Target, a tRNA-specific adenosine deaminase from Actinomycetes: MSAPQSGPLSGSSPSATPDPLRDPWIAPMRRALGEAARATGTGDVPVGAVVLSADGTVLGTGHNEREATGDPTAHAEVLALRAAARATGEWRLTGATLVVTLEPCTMCAGAIVLSRVDRVVYGARDAKAGAVGSLWDVVRDRRLNHRPEVITGVLENECAERLTAFFRDR

Starting design, a 73-residue minibinder: QSLAELERFARDYLARAGYADADSESEAKKMPPSSDVAWKLRVVVRDDNGDLLEYTFLLKRDGSVYEKSRQIN

Computed backbone of the complex, before any changes:
Amino acid sequence: MSAPQSGPLSGSSPSATPDPLRDPWIAPMRRALGEAARATGTGDVPVGAVVLSADGTVLGTGHNEREATGDPTAHAEVLALRAAARATGEWRLTGATLVVTLEPCTMCAGAIVLSRVDRVVYGARDAKAGAVGSLWDVVRDRRLNHRPEVITGVLENECAERLTAFFRDR
Amino acid sequence: QSLAELERFARDYLARAGYADADSESEAKKMPPSSDVAWKLRVVVRDDNGDLLEYTFLLKRDGSVYEKSRQIN
């Protein structure tokens, strides 16, 4: 499908209609993108995450730190979940939402389920390692006792561009 | 970028959670030309605990697909 004319704002173009499925998560995803940018200083892949309480308060943040710390489990999601648990004093993050710039891998998807967050929101799909729909679905398997809501594609192109730029510069 | 392509995407997507060949309820809605979404497809499946999971798939006019899911019971 081509955009045949002058820019998207010509009178006949599809418009930026409100999208109630994804619009509430745009600002949180921009926060997660800010976290992602912090990973590049250590040579880590720029993935960022934030955990929000039910009322939208930031409970924890994280970005990839595998190169920075030598910890193979130091993914943005795991670090953000740990920070949120420390901030609340509870391992069970009931009511919380994890927002992450890249689709979680199998490790992080397992952590998401075990953390009991109510929702996971991600930006870009991960065709190579994604475990929330792309290759596997660890968070919504029909046998699970807890399944978060899932919302995908929030600022998808911007999230994907950060990864592309990182790998181009290496 | 057709409804049929969206339905194939949804079947493959749900299969990854174990719902291949599961009974499901679905409803498709063609979105207005002013929207950047061409089709909205809702699919409801029942998990092994008897709980209902609702998937909503959005086919954008540029061919990309977004989705949301939640438990509805």

The site comprised a target loop running from V132 to P148, rich in arginines (R140, R142, R143, R147), and the strand that follows it, E149 to T152. Target L21, R22 and R125 lay alongside. The binder met the loop with helix 1, its own loops and strands 2 and 3, while its strand 4 paired with the target strand. All structures and binding outcomes here were computed, and none was measured.

Each step made one binder mutation in the reference, the best design up to that point.

## Step 1: K68H

K68H ranked far lower than the starting design and was dropped. On binder strand 4, K68 had rested against target L21 and I151. The variant could not be placed reliably on the target, so its contacts offered no explanation.

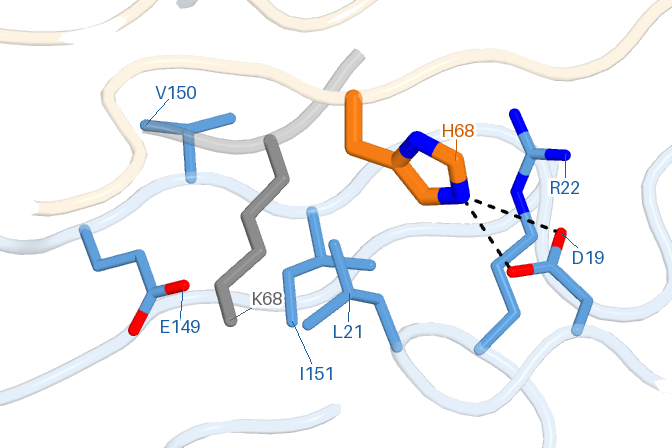
K68H, with the old side chain in gray, the new one in orange, and target D19, L21, R22, E149, V150 and I151 in blue. Only one of the repeated predictions is pictured each time, with dashes for its possible hydrogen bonds; some don't hold up in repeat predictions, and the text doesn't count them.

## Step 2: E67H

E67H was predicted to be very harmful. Binder E67, also on strand 4, had made backbone hydrogen bonds with target T152 and a salt bridge with target R140. No dependable binding mode emerged for the variant. Histidine lacks the negative charge, so loss of the salt bridge was a likely cause.

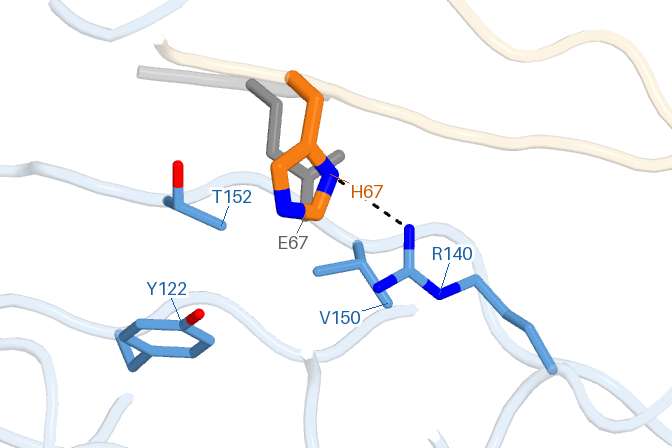
E67H beside target Y122, R140, V150 and T152.

## Step 3: Y55R

Y55R ranked far higher and became the reference. On binder strand 3, tyrosine had lain against target R140. Arginine kept that contact and added a salt bridge to target D137, which apparently outweighed having two positive charges close together.

Other changes may have contributed. Binder D23 gained a salt bridge with target R142, and binder N49 a hydrogen bond to target N145. Binder Y13 exchanged its hydrogen bonds to target V132 and R140 for one to R125, while binder Y66 lost contact with target G153.

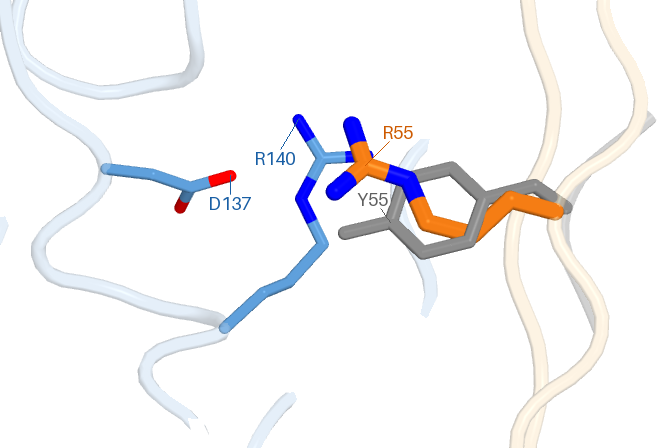
Y55R with target D137 and R140.

## Step 4: D48S

D48S gave a much poorer predicted binder. From a binder loop, D48 had touched target R142 and R143, holding R142 through both a backbone hydrogen bond and a salt bridge. The variant's placement was uncertain, but a small, neutral serine probably could not replace the charge pairing.

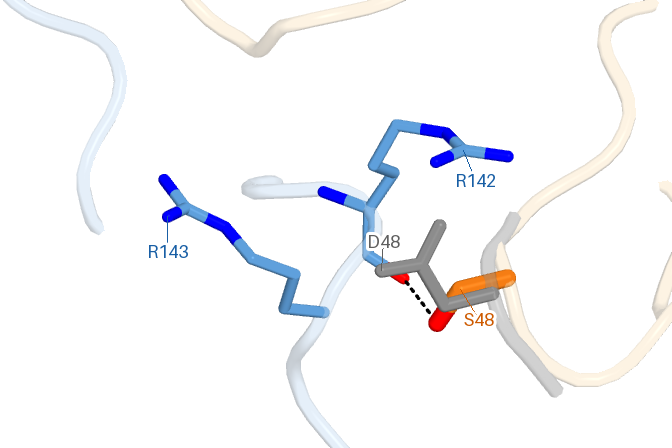
D48S with target R142 and R143.

## Step 5: D23Y

With D23Y, the design ranked far worse. The binder loop residue D23 had formed a salt bridge with target R142, whereas tyrosine found no lasting partner. Binder Y19 gained a hydrogen bond to the backbone of target R140, and binder D36 a salt bridge with target R22, but these evidently did not compensate. As in step 4, R142 seemed to favor acidic neighbors.

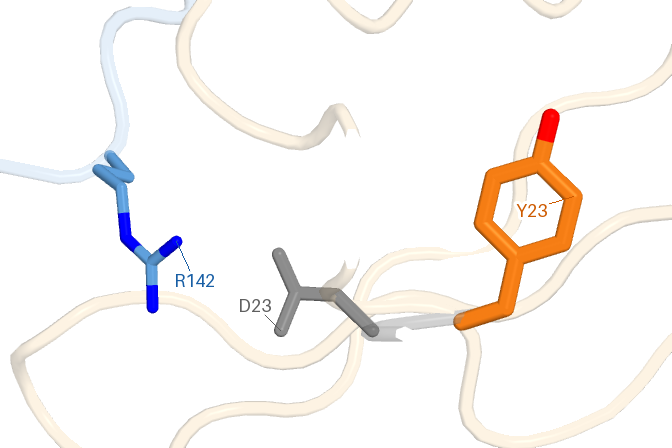
D23Y near target R142.

## Step 6: E67D

The E67D variant was expected to be a much weaker binder, and no convincing complex was obtained. Aspartate keeps the charge of glutamate but is one methylene shorter. Taken with E67H, this suggested that binder position 67 needed both negative charge and enough reach to pair with target R140.

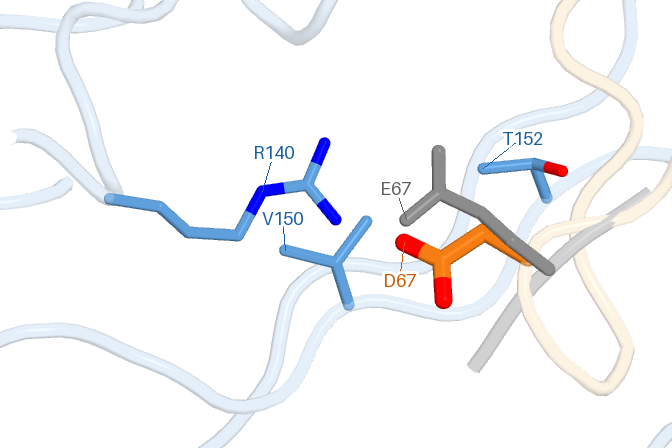
E67D overlaid on the reference pose, with target R140, V150 and T152.

## Step 7: F9M

F9M was predicted to be harmless, ranking about level with the reference, and was not kept. On binder helix 1, F9 had leaned on target R125, which methionine only grazed. That packing therefore seemed to contribute little.

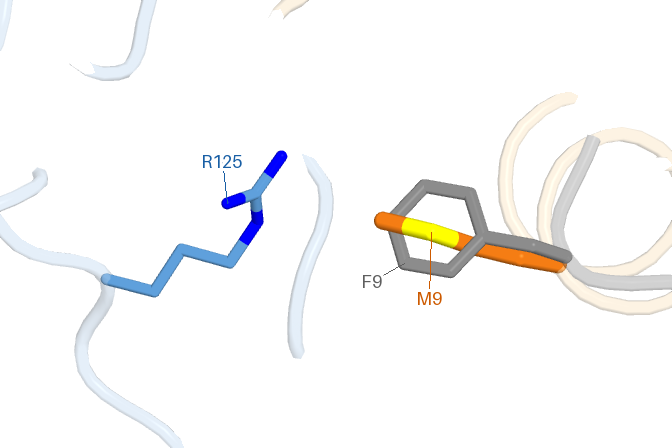
F9M beside target R125.

## Step 8: R70I

R70I ranked far lower. R70, on binder strand 4, had lain against target E149, and the variant had no trustworthy pose. Although no salt bridge had been seen, a long, positive side chain plausibly suited this acidic neighbor better than a branched hydrophobic one.

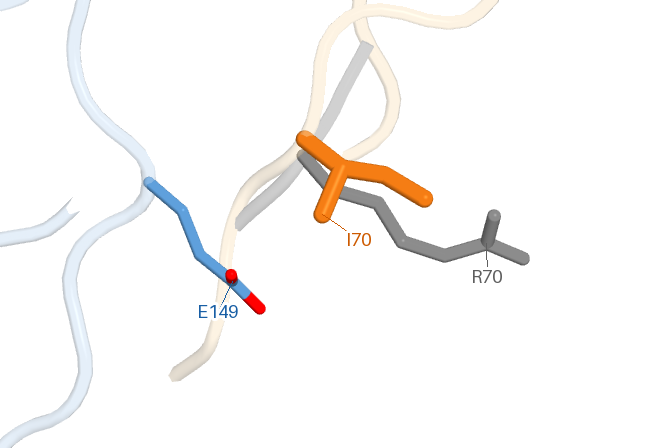
R70I beside target E149.

## Step 9: S69D

S69D was predicted to do substantial harm. Binder S69 had hydrogen-bonded to target R140 and to the backbone of target V150, within the strand pairing. The variant could not be positioned with confidence. A larger, charged group may have fitted poorly there, and aspartate cannot donate a hydrogen bond as the serine hydroxyl can.

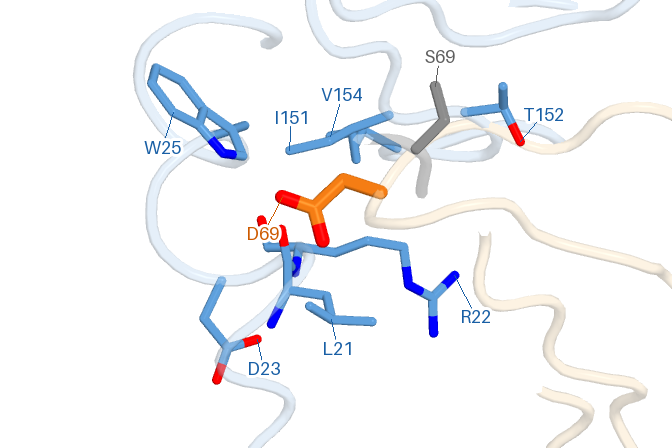
S69D overlaid on the reference pose, with target L21, R22, D23, W25, I151, T152 and V154.

## Step 10: D47F

D47F made a far poorer predicted binder, with no well-defined complex. D47, on binder strand 2, had contacted target R142 and R147 and formed a salt bridge with the latter. Phenylalanine removed the charge and added bulk, and either could have been responsible.

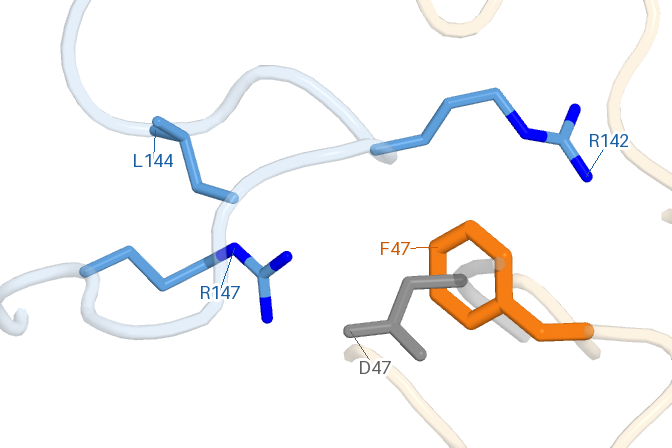
D47F overlaid on the reference pose, with target R142, L144 and R147.

## Step 11: L53W

L53W ranked better, making Y55R+L53W the reference. On binder strand 3, leucine had touched only target R147, while tryptophan extended across R147, P148 and E149. The wider coverage by the indole ring was a plausible source of the gain. Elsewhere, binder L58 came against target L21, and the hydrogen bonds from binder N49 to target N145 and from binder S69 to target R140 were lost.

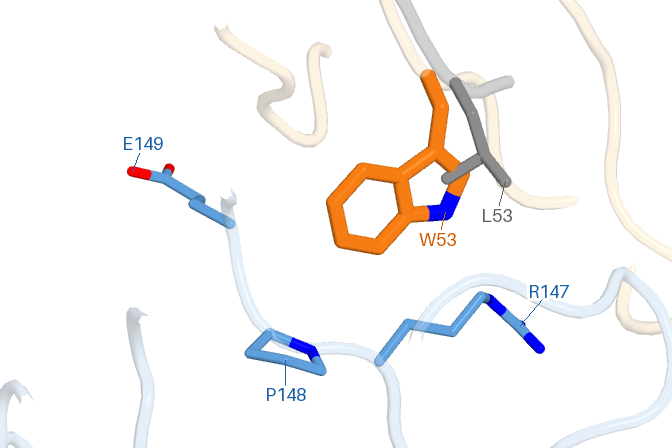
L53W with target R147, P148 and E149.

## Step 12: D48G

D48G ranked far worse than the new reference. Glycine preserved the backbone hydrogen bond with target R142 but lost the salt bridge and the packing against R142 and R143. Binder R16 also lost its contacts with target S134 and L135, although binder Y13 and Y19 gained hydrogen bonds to target R140. Together with D48S, this implied that the aspartate side chain mattered and that the backbone bond alone was insufficient.

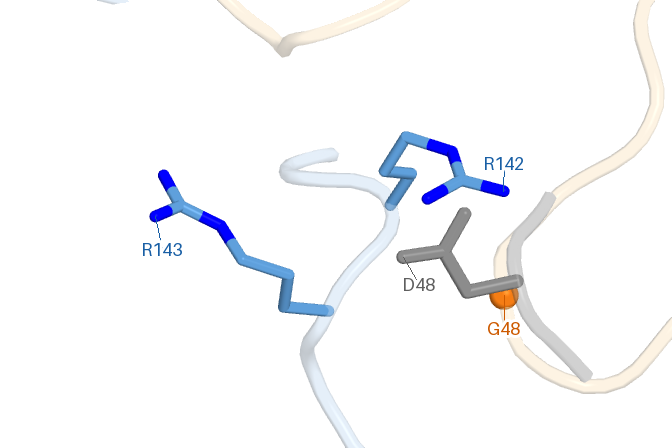
D48G with target R142 and R143.

## Step 13: R16L

The R16L variant was expected to be a weaker binder. From binder helix 1, R16 had hydrogen-bonded to the backbone of target G133 and S134 while lying along S134, L135 and W136. Leucine still packed there, against G133, L135 and W136, but its side chain could form no hydrogen bonds, which probably explained the decline. Binder Y66 gained a hydrogen bond to target E156, and binder L58 lost contact with target L21.

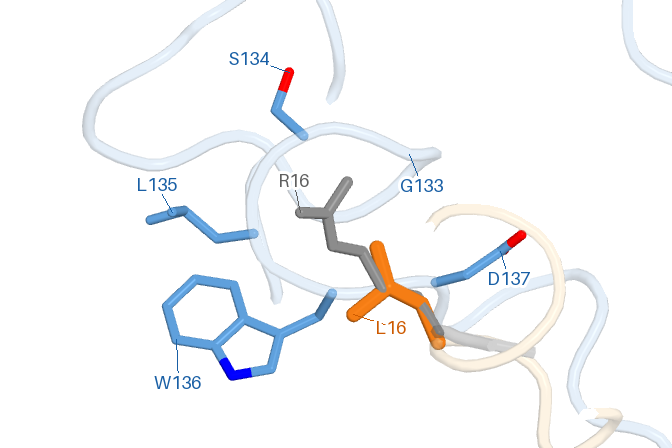
R16L alongside target G133, S134, L135, W136 and D137.

## Step 14: S24I

S24I was predicted to be very harmful. Neither residue made a persistent contact with the target, so the contacts did not explain the result. One possibility was that isoleucine disturbed the binder loop carrying the adjacent D23.

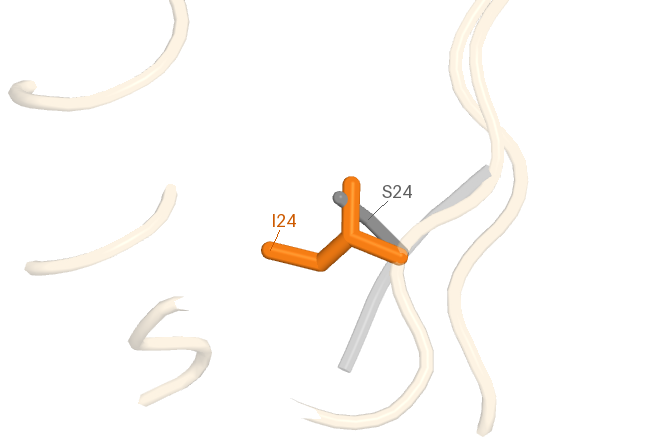
S24I, with no target residue near enough to be drawn.

## Step 15: K68H

K68H ranked higher this time and joined the reference. Histidine kept the lysine's contacts with target L21 and I151, and added packing and a hydrogen bond with target E149. The backbone of binder E67 gained a hydrogen bond to target R22, binder S69 recovered its bond to target R140, and binder K60 was no longer close to the like charge of R22. Binder W53 lost contact with target E149, as did binder L58 with target L21.

The same mutation had ranked far lower in step 1, before Y55R+L53W was present. Its effect thus depended on the background, perhaps because the altered interface held histidine where it could reach E149. No variant showed which earlier mutation made the difference.

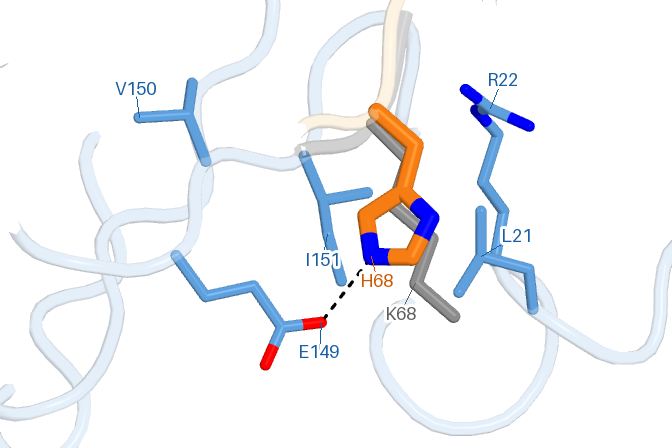
K68H with target L21, R22, E149, V150 and I151.

## Step 16: L58F

L58F left the ranking about the same and was not adopted. On binder strand 3, leucine had only brushed target R22, whereas phenylalanine settled against target L21. Binder E67 gained a salt bridge with target R125, and binder A17 a backbone hydrogen bond to target R142. However, binder Y13 lost its contacts with target R125, G133 and S134, and binder K60 again approached target R22. The gains and losses may have cancelled.

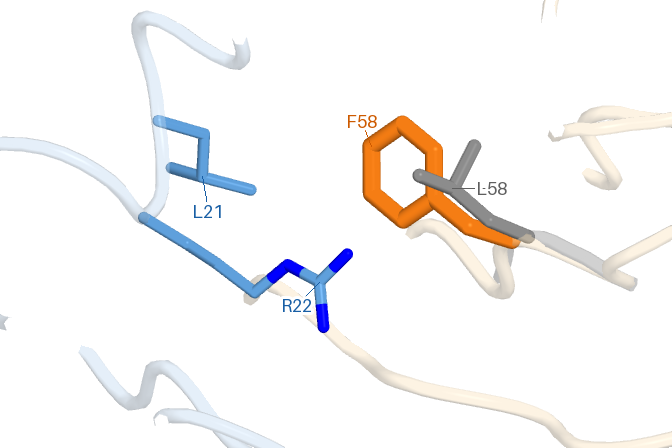
L58F with target L21 and R22.

## The final design and the target's preferences

The best design carried Y55R+L53W+K68H. It ranked far above the start, and its interface was predicted with confidence.

Final sequence: QSLAELERFARDYLARAGYADADSESEAKKMPPSSDVAWKLRVVVRDDNGDLWERTFLLKRDGSVYEHSRQIN

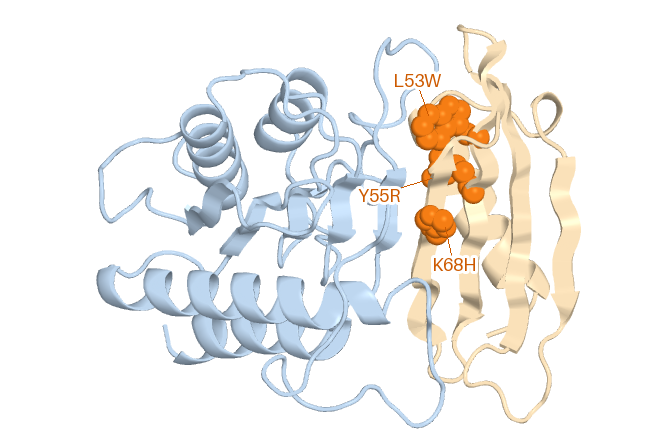
The whole final complex, with the target in pale blue, the binder in pale orange and the side chains from Y55R+L53W+K68H as orange spheres.

The predictions favored acidic binder residues facing the target's arginines: D23 and D48 at R142, D47 at R147, and the longer E67 at R140. They also favored arginine at binder position 55, paired with target D137, and at position 16, bonded to the backbone of the target loop. A broad aromatic side chain at binder position 53 suited target R147 and P148.

Along the paired strands, the preferred binder residues were a small hydrogen-bonding serine at 69, arginine at 70 and, once R55 and W53 were present, histidine at 68. Binder positions 9 and 58 tolerated the hydrophobic exchanges tried. The changes to avoid were removing the salt-bridging acids, shortening E67, putting aspartate at 69, and placing branched hydrophobic side chains at 16, 24 or 70.